Recognizing a helical surface on a bacterial glycosyltransferase

An exposed patch of leucine, isoleucine and aromatic side chains poses a problem of fit: a partner must cover the hydrocarbon closely while accommodating the polar groups scattered through it. The PGL/p-HBAD biosynthesis glycosyltransferase presented such a patch, mostly on helices, to an 87-residue minibinder. All structures and outcomes here were computed, not tested by experiment.

Target sequence: MKISVVTAVRNGAASLPRMLDSLRAQSHDDLEHVVQDGASTDGTLDLLHRQGLACMALVSAADGGIYEAINAGIRRATGDVIGLLHADDVLADGTVLAQVAQVLADPGIDGVYGDLDYVARSDPSRVIRRWRAGPIVPGALARGWMPPHPTLYLRRAVFAQAGLYDTSYRISGDYDGMLRFLTTGQLRLAYLPQVMVRMQMGGASNRNFAQMIRKSREDYRAIRRHNVGGLGTLLAKNLSKLPQFWGPDEGG

Starting binder: SELMDLADDILERLEKANRKLERQLAKNPDNAAAQEVKRAVDILMAVSYFLEANRDFAEKNQEFVKQHYALAQMVVGDGEVVLARAQ

This is the structural model for those sequences.
């Protein structure tokens, strides 16, 4: 089973080596790394040429945003299964892609998702926030649930049926896409109850307030466009994030 | 602080929106769009009062606090637009 991991990157030189090491450490052999570089100027391209995987397919071109770059990478992907890995994210251990392949060996499964840890930028061993997704239950979308997008692996056929990401989104294109995938047809996702991705905490504590308002607007737009709920859904989505910051049971 | 001043301003706007919605629903109790926004404003106010009463919790959860008030600002800043779209 060929797995294509798509990375959209712009000026990611500082984080790329750890991400590339996590891909190199995978026990799964049939891997393609599709890299879409957004005309980086910080040595990202030099680093990719020096340290890129042998299976790397790299294109560098200016783009209009992250979802344009993601879509360009997906269109170039040759694998039967597609996942995303951002330049500052790492796969949690060397078994992640092998487990994805094992789950998707069942042709009745259209995709897989799992759990995600947020780690400190200064100390990647320090878990700050834990996202334990759980299986999809009835009414989950209306209550603001979504799978952790960085853990989502889908058969390419899902994109052929449901379309790629909507590039009119700046922030919540992943949420819009996941709602569309889950509400189009009878998509069968398997839950892998393991941490698949360690994500660096962004500058969320210093995030621009206008960007946070835009995120809320885009989330609301996605909720309404896919008929999964309303303002109550968005409120529930925000409130459900509280357990992610706590829990001695979850690695505190 | 600037965050505490912003939070107070947003809560005051939520309370004003709540009174406006109460008047609208008294005139037309079956307005589903106004009912939806009213429930959202009620929850946002309740969470805001909780955060004010529980400062240790708020300090430990600063990302949530900022996101809460950003959502509240969207609702009070876009309230008429959201109501129009819900019709």
């Amino acid at each position: 089973m060929k797995i294509s991991v798509v990375t959209a990157v712009r000026n990611g030189a500082a984080s790329l080596p750890r991400m590339l090491d996590s891909l190199r450490a995978q026990s799964h052999d049939d891997l393609e790394h599709v890299v879409q570089d957004g005309a980086s100027t910080d040595g990202t391209l030099d680093l990719l040429h020096r340290q890129g995987l042998a299976c790397m397919a790299l294109v560098s071109a200016a783009d209009g945003g992250i979802y344009e770059a993601i879509n360009a990478g997906i269109r170039r992907a040759t694998g039967d299964v597609i996942g995303l890995l951002h330049a500052d994210d790492v796969l949690a251990d060397g078994t992640v892609l092998a487990q994805v392949a094992q789950v998707l060996a069942d042709p009745g499964i259209d995709g897989v998702y799992g759990d995600l840890d947020y780690v400190a930028r200064s100390d990647p061993s320090r878990v700050i926030r834990r996202w334990r997704a759980g299986p999809i239950v009835p009414g989950a979308l209306a209550r603001g649930w979504m799978p952790p997008h960085p853990t989502l692996y889908l058969r390419r056929a899902v994109f052929a049926q449901a379309g790629l990401y909507d590039t009119s989104y700046r922030i919540s294109g992943d949420y819009d896409g996941m709602l569309r995938f889950l509400t189009t047809g009878q998509l069968r996702l398997a839950y892998l109850p393991q941490v698949m991705v360690r994500m660096q905490m962004g500058g969320a504590s210093n995030r621009n307030f206008a960007q946070m308002i835009r995120k809320s607007r885009e989330d609301y737009r996605a909720i309404r466009r896919h008929n999964v709920g309303g303002l109550g859904t968005l409120l529930a989505k925000n409130l459900s994030k509280l357990p992610q910051f706590w829990g001695p049971d979850e690695g505190g | 602080s600037e965050l505490m001043d912003l939070a107070d301003d947003i809560l005051e706007r939520l309370e004003k929106a709540n009174r406006k919605l109460e008047r609208q629903l008294a005139k037309n109790p079956d307005n589903a769009a106004a009912q939806e926004v009213k429930r959202a404003v009620d929850i946002l106010m309740a969470v805001s009062y909780f955060l004010e009463a529980n400062r240790d919790f708020a300090e430990k959860n600063q990302e949530f606090v900022k996101q809460h008030y950003a959502l509240a600002q969207m609702v009070v800043g876009d309230g008429e637009v959201v109501l129009a779209r819900a019709q």

Below, residues numbered up to 87 belong to the binder, and higher numbers to the target. At the outset, binder helix 1 touched Phe209, helix 2 lay against Leu231 and Leu235, and helix 4 ran across the site. Each trial was compared with the reference, the best design up to that point, initially the starting binder.

Trial 1. Val47→Phe in helix 2 was paired with Phe64→Trp in helix 4. Val47 had grazed Leu239, while Phe64 rested on Leu239 and Leu242. Predicted affinity was essentially unchanged, and the reference stayed. Phe47 packed on Leu239, and Trp64 added a hydrogen bond to the Asn238 backbone, but Lys66 lost its bond to the Ser205 backbone. Gains and losses may have cancelled.

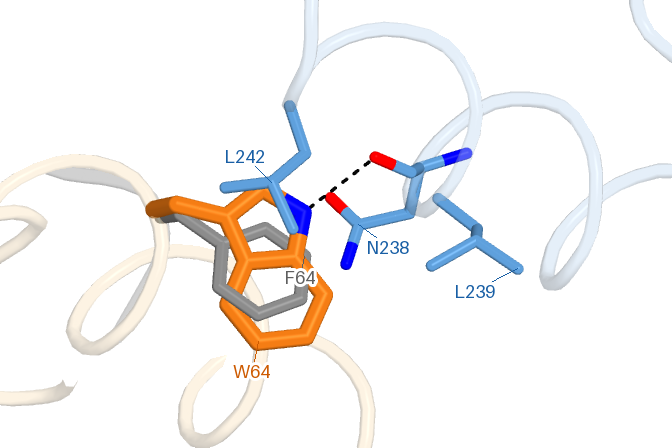
Phe64→Trp near Asn238, Leu239 and Leu242, with old side chains gray, new ones orange and target residues blue in all close-ups. Throughout, dashed lines are the polar contacts of just the one model drawn; the description keeps to bonds found in a majority of the models.

Trial 2. Ala70→Ser and Ala86→Ile both altered helix 4. Ala70 had nestled against Phe209, Met212 and Ile213; Ala86 had no lasting target contact. The pair was expected to reduce affinity and was dropped. Ser70 hydrogen-bonded to Ser216 and the Met212 backbone, while Ile86 stayed clear. These bonds may not have repaid the cost of stripping water from a hydroxyl in nonpolar surroundings.

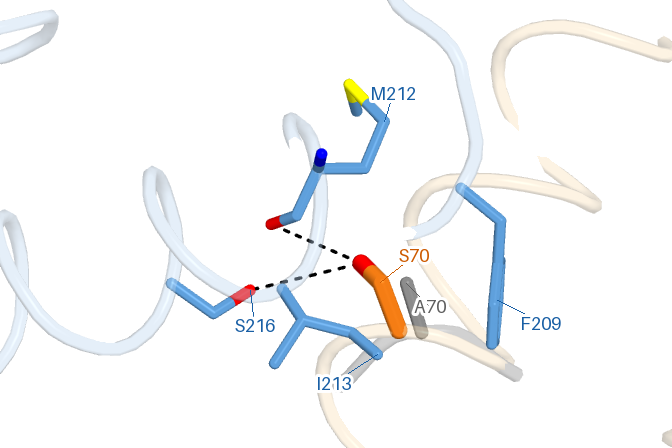
Ala70→Ser with Phe209, Met212, Ile213 and Ser216.

Trial 3. Met74→Phe and Asp78→Val also lay in helix 4. Met74 had touched Ser216, Arg217 and Tyr220, and Asp78 had formed a salt bridge with Arg217. Predicted affinity was higher, and this design became the reference. Phe74 kept methionine's partners and reached Leu234, Val78 brushed Leu231, and in helix 2 Val37 gained Leu231 and Ala40 gained Leu235. Fuller nonpolar packing apparently outweighed the lost salt bridge, though the credit could not be divided.

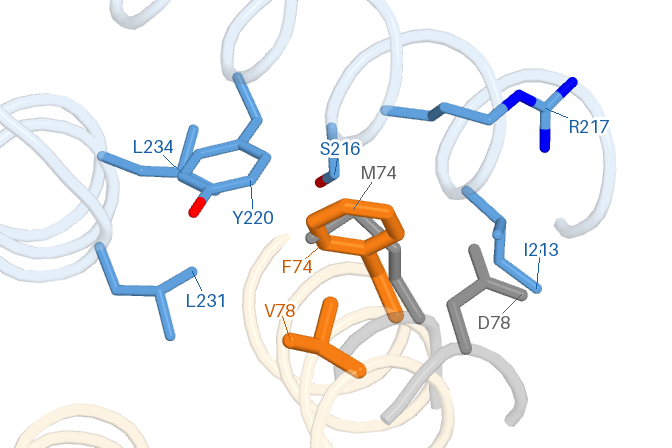
Met74→Phe and Asp78→Val amid Ser216, Arg217, Tyr220, Leu231 and Leu234.

Trial 4. Glu36→Ala in helix 2 accompanied Ala70→Met. Glu36 had lain against Leu231 and hydrogen-bonded to its backbone; Ala70 had contacted Phe209, Met212 and Ile213. The substitutions were predicted to destabilize the complex and were discarded. The binder shifted, Ala36 made no such bond, Met70 met Asn208 and Met212, and helix 1 left Phe209. Crowding at position 70, a lost anchor at 36, or both could have been responsible.

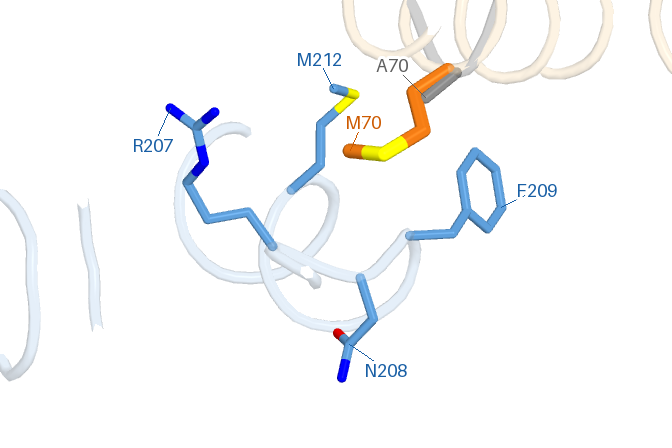
Ala70→Met near Asn208, Phe209 and Met212, with the old binder laid onto the new pose.

Trial 5. Lys66→His and Gln73→Leu replaced helix 4 residues that touched Met212 and Ile213, respectively. No appreciable change in affinity was predicted, so the reference stood. His66 still met Met212, and Leu73 exchanged Ile213 for Phe209, suggesting that these positions allowed some chemical latitude.

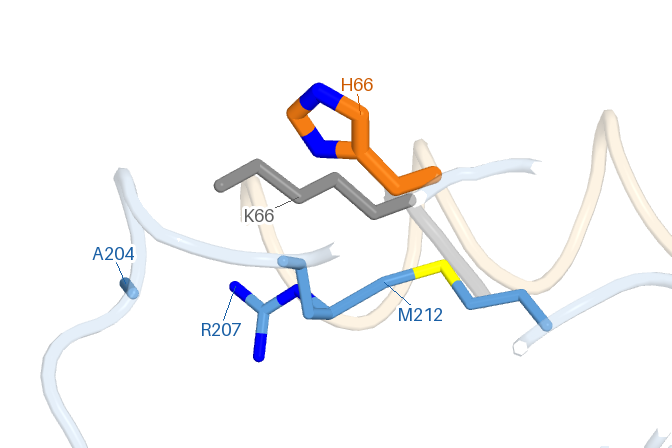
Lys66→His beside Ala204, Arg207 and Met212.

Trial 6. Leu71→Met and Phe74→Gly came together in helix 4. Leu71 had packed against Leu234, Leu235 and Asn238, and Phe74 against Ser216, Arg217, Tyr220 and Leu234. Predicted affinity fell sharply, and the variant was rejected. No reliable bound structure emerged. Glycine removed the whole ring and tends to loosen helices, while methionine lacks leucine's branched shape; either could have mattered.

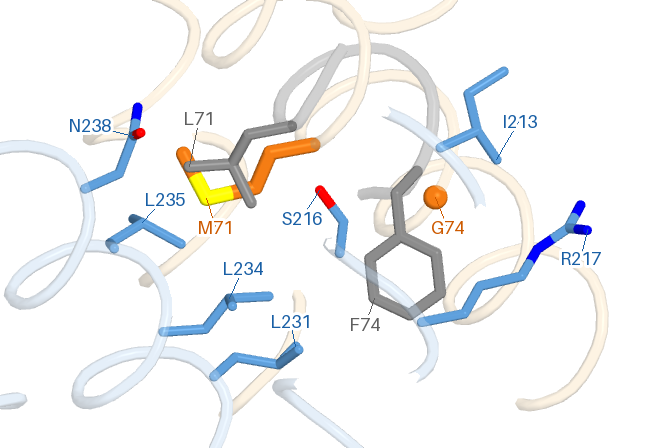
Leu71→Met and Phe74→Gly with Ser216, Arg217, Leu234, Leu235 and Asn238.

Trial 7. Ala70→Leu and Phe74→Gln changed the methyl group against Phe209, Met212 and Ile213 and the ring beside Tyr220. They were expected to reduce affinity greatly and were not kept. The binder could not be placed with confidence. Leucine was plausibly too large for alanine's space, and glutamine too polar for the ring's.

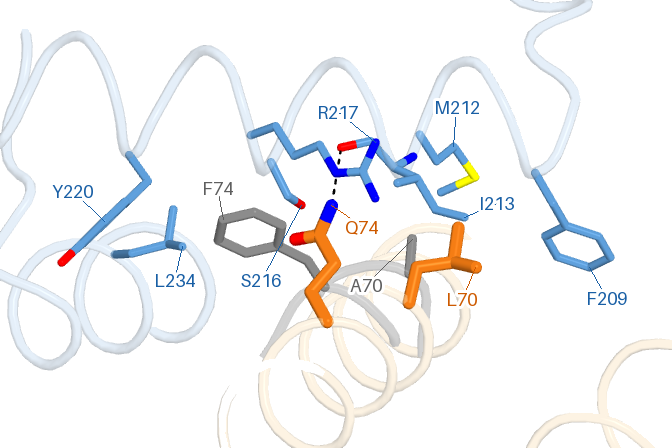
Phe74→Gln and Ala70→Leu near Phe209, Met212, Ile213, Arg217 and Tyr220.

Trial 8. Tyr49→Arg in helix 2 was combined with Glu63→Asp in helix 4. Tyr49 had made no steady target contact, whereas Glu63 formed a salt bridge with Arg129. The combination was expected to enhance affinity and became the reference. Neither new residue held a contact with the target, and the salt bridge disappeared, so the contacts left this gain unexplained.

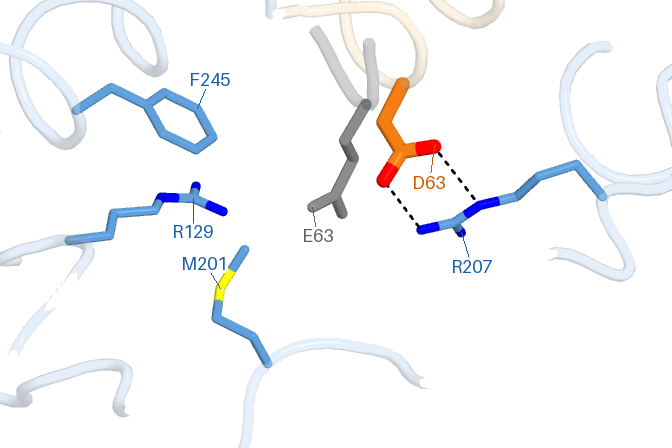
Glu63→Asp with Arg129, Met201, Arg207 and Phe245.

Trial 9. Asp63→Glu and Ala72→Gly replaced helix 4 residues with no persistent target contact. Predicted affinity was lower, and both were set aside. Glu63 only skimmed Ser205 and Met212, without recovering its salt bridge, and Ile10 and Ala70 lost Phe209. Glycine may have weakened the helix, although the return to glutamate could also have contributed.

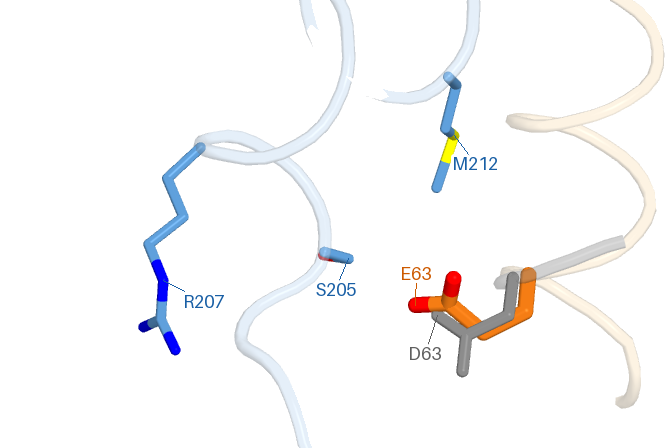
Asp63→Glu near Ser205, Arg207 and Met212.

Trial 10. Ala40→Leu in helix 2 joined Leu71→Met. Ala40 had sat against Leu231 and Leu235, and Leu71 against Leu234, Leu235 and Asn238. The complex was predicted to be strongly destabilized, leaving the reference in place. No dependable pose was found. Both original residues met Leu235, so extra bulk or altered shape may have spoiled a shared fit.

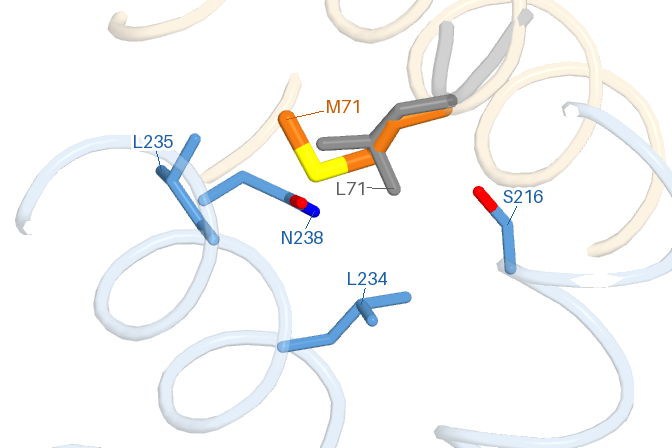
Leu71→Met with Ser216, Leu234, Leu235 and Asn238.

Trial 11. Phe64→Asp and Gln73→Met altered the residues resting on Leu242 and Ile213, respectively. Affinity was expected to stay about level, and neither was adopted. Both contacts survived and Asp64 formed a salt bridge with Arg129, but Ile10 lost Phe209 and Phe57 lost Leu242. The new ion pair may merely have offset lost packing.

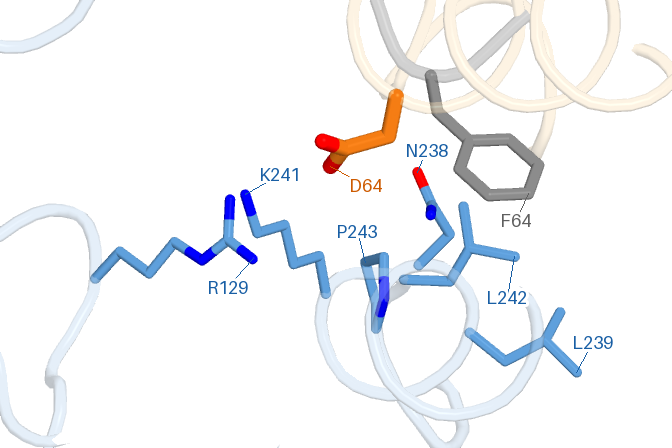
Phe64→Asp near Arg129, Leu239 and Leu242.

Trial 12. Glu36→Phe and Phe74→Tyr changed the hydrogen-bond partner of the Leu231 backbone and the ring spanning Ser216, Arg217, Tyr220 and Leu234. Predicted affinity was far lower, and the reference was retained. The binding arrangement was too uncertain to read. Phenylalanine's side chain could not replace glutamate's hydrogen bond, and tyrosine's hydroxyl may have lacked room or a partner.

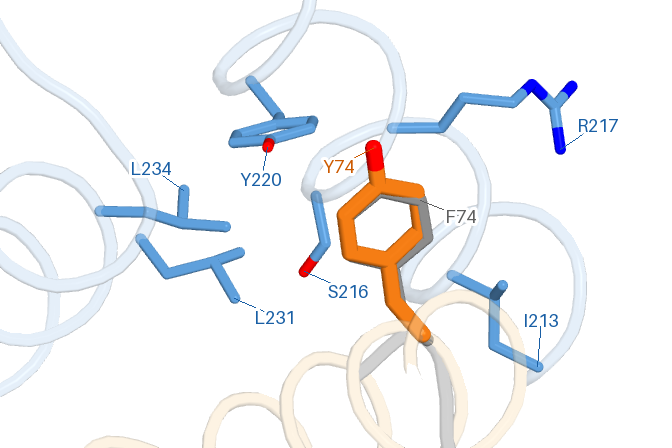
Phe74→Tyr near Arg217, Tyr220 and Leu234, with the variant laid onto the earlier design's pose.

Trial 13. Val37→Phe in helix 2 came with Asn61→Thr in a loop. Val37 had packed on Leu231, and Asn61 had lightly touched Phe245. These substitutions were expected to reduce affinity and went no further. Phe37 still met Leu231, while Thr61 lost touch with the target. The ring found no additional partner and perhaps fitted less well, but the contacts gave no clear cause.

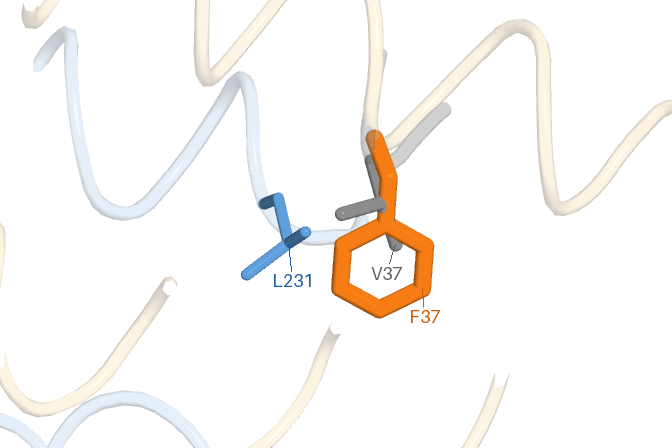
Val37→Phe beside Leu231.

Trial 14. Glu36→Ile was tried with Asp63→Trp. Glu36 had bonded to the Leu231 backbone; Asp63 had stood free of the target. The pair was predicted to destabilize the complex and was abandoned. In a shifted pose, Trp63 reached Ile128, Met201 and Phe245, and Ile36 touched Leu231 and Gly232. The new packing apparently did not make up for losing the hydrogen bond, Val37's contact with Leu231 and helix 1's contact with Phe209.

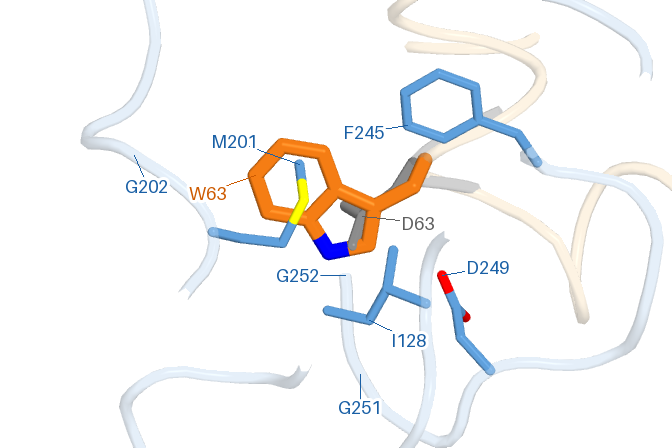
Asp63→Trp with Ile128, Met201 and Phe245, with the old binder laid onto the new pose.

Trial 15. Val37→Arg and Gln67→Glu introduced charges in helices 2 and 4. Val37 had rested on Leu231, and Gln67 had grazed Met212, Lys215 and Asn238. A large loss of affinity was predicted, and the reference held. No trustworthy complex was obtained. Charge against Leu231 was a plausible liability, as was partial burial of the new carboxylate.

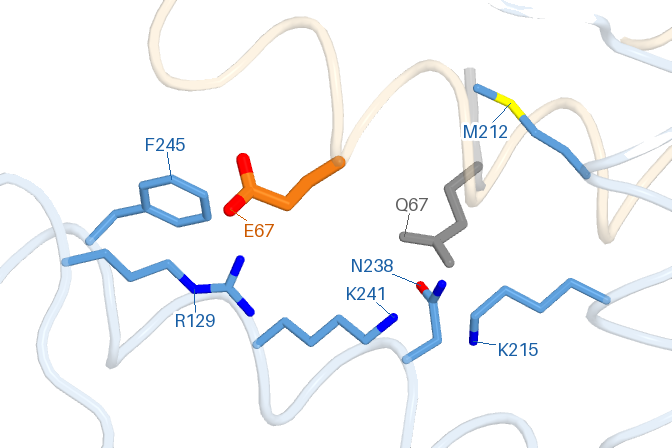
Gln67→Glu near Met212, Lys215 and Asn238, with the variant laid onto the earlier design's pose.

Trial 16. Glu36→Gln and Leu44→Val both lay in helix 2, where Glu36 had bonded to Leu231 and Leu44 had packed on Leu235. They were expected to reduce affinity severely and were dropped. Gln36 lost the bond and only brushed Tyr220, Val44 scarcely reached Leu235, and Ala40 lost that leucine. A carboxylate generally accepts backbone hydrogen bonds better than an amide, and valine was probably too short.

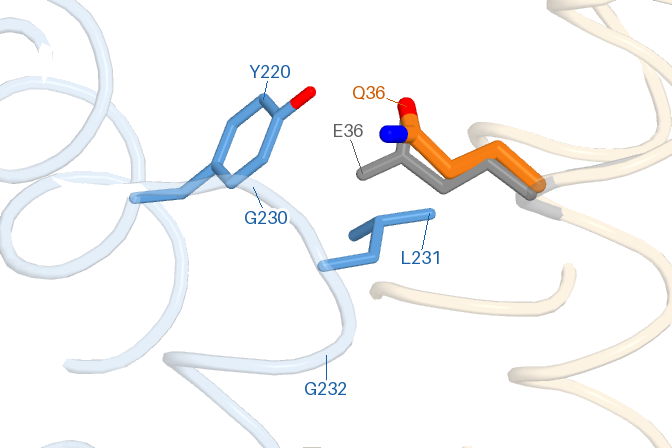
Glu36→Gln with Tyr220, Gly230, Leu231 and Gly232.

Trial 17. Leu6→Ile in helix 1 accompanied Phe74→Lys. Leu6 had touched Phe209, and Phe74 had lain among Ser216, Arg217, Tyr220 and Leu234. Predicted affinity was much lower, and neither was carried forward. The binder's position could not be resolved. Lysine would have put a positive charge beside Arg217 in place of a nonpolar ring, though isoleucine's share remained unknown.

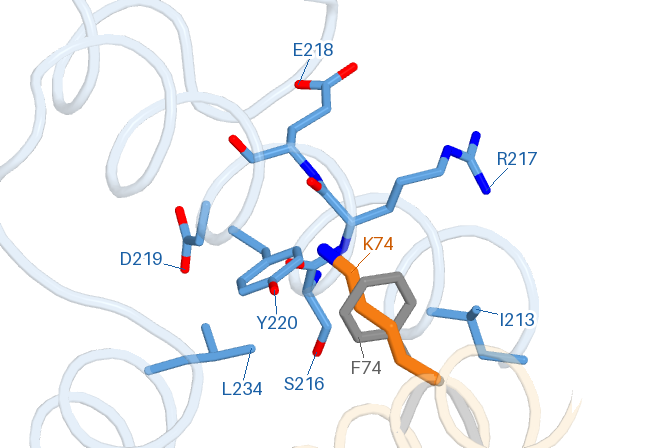
Phe74→Lys near Ser216, Arg217 and Tyr220, with the variant laid onto the earlier design's pose.

Trial 18. Val37→Ala and Phe74→Met trimmed the side chain on Leu231 and replaced the ring that reached Leu234. The pair was predicted to destabilize the complex greatly and was rejected. Ala37 hardly touched Leu231, Met74 kept Ser216, Arg217 and Tyr220 but missed Leu234, and Ile10 lost Phe209. Thinner packing over the target's leucines was the likely cost.

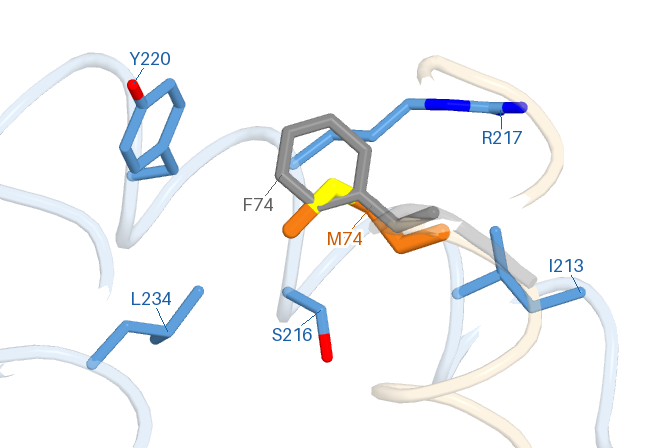
Phe74→Met with Ser216, Arg217, Tyr220 and Leu234.

The best design was the reference from trial 8, carrying Tyr49→Arg, Glu63→Asp, Met74→Phe and Asp78→Val. Its predicted affinity was far higher than the starting binder's, and its interface was modelled with confidence.

Final binder: SELMDLADDILERLEKANRKLERQLAKNPDNAAAQEVKRAVDILMAVSRFLEANRDFAEKNQDFVKQHYALAQFVVGVGEVVLARAQ

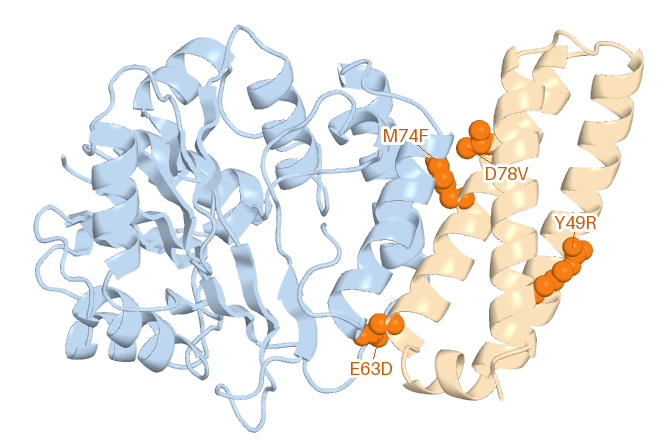
The final complex, with the target pale blue, the binder pale orange and side chains that differ from the start as orange spheres.

Because substitutions came in pairs, preferences at single positions remained inferences. The predictions favored a close nonpolar fit along helix 4: phenylalanine at 74 reaching from Tyr220 to Leu234, leucine at 71 against Leu234 and Leu235, and a small alanine at 70 against Phe209, Met212 and Ile213. On helix 2 they favored glutamate at 36 for the Leu231 backbone, with Val37, Ala40 and Leu44 covering Leu231 and Leu235. Leu6 and Ile10 completed the cover of Phe209, while positions 64, 66 and 73 tolerated variety.

The predictions disfavored added bulk at 40 or 70, charge or altered size at 37, glycine within helix 4, and every replacement tried for Glu36, Leu71 or Phe74. They favored preserving this packing over adding salt bridges or peripheral contacts at its expense.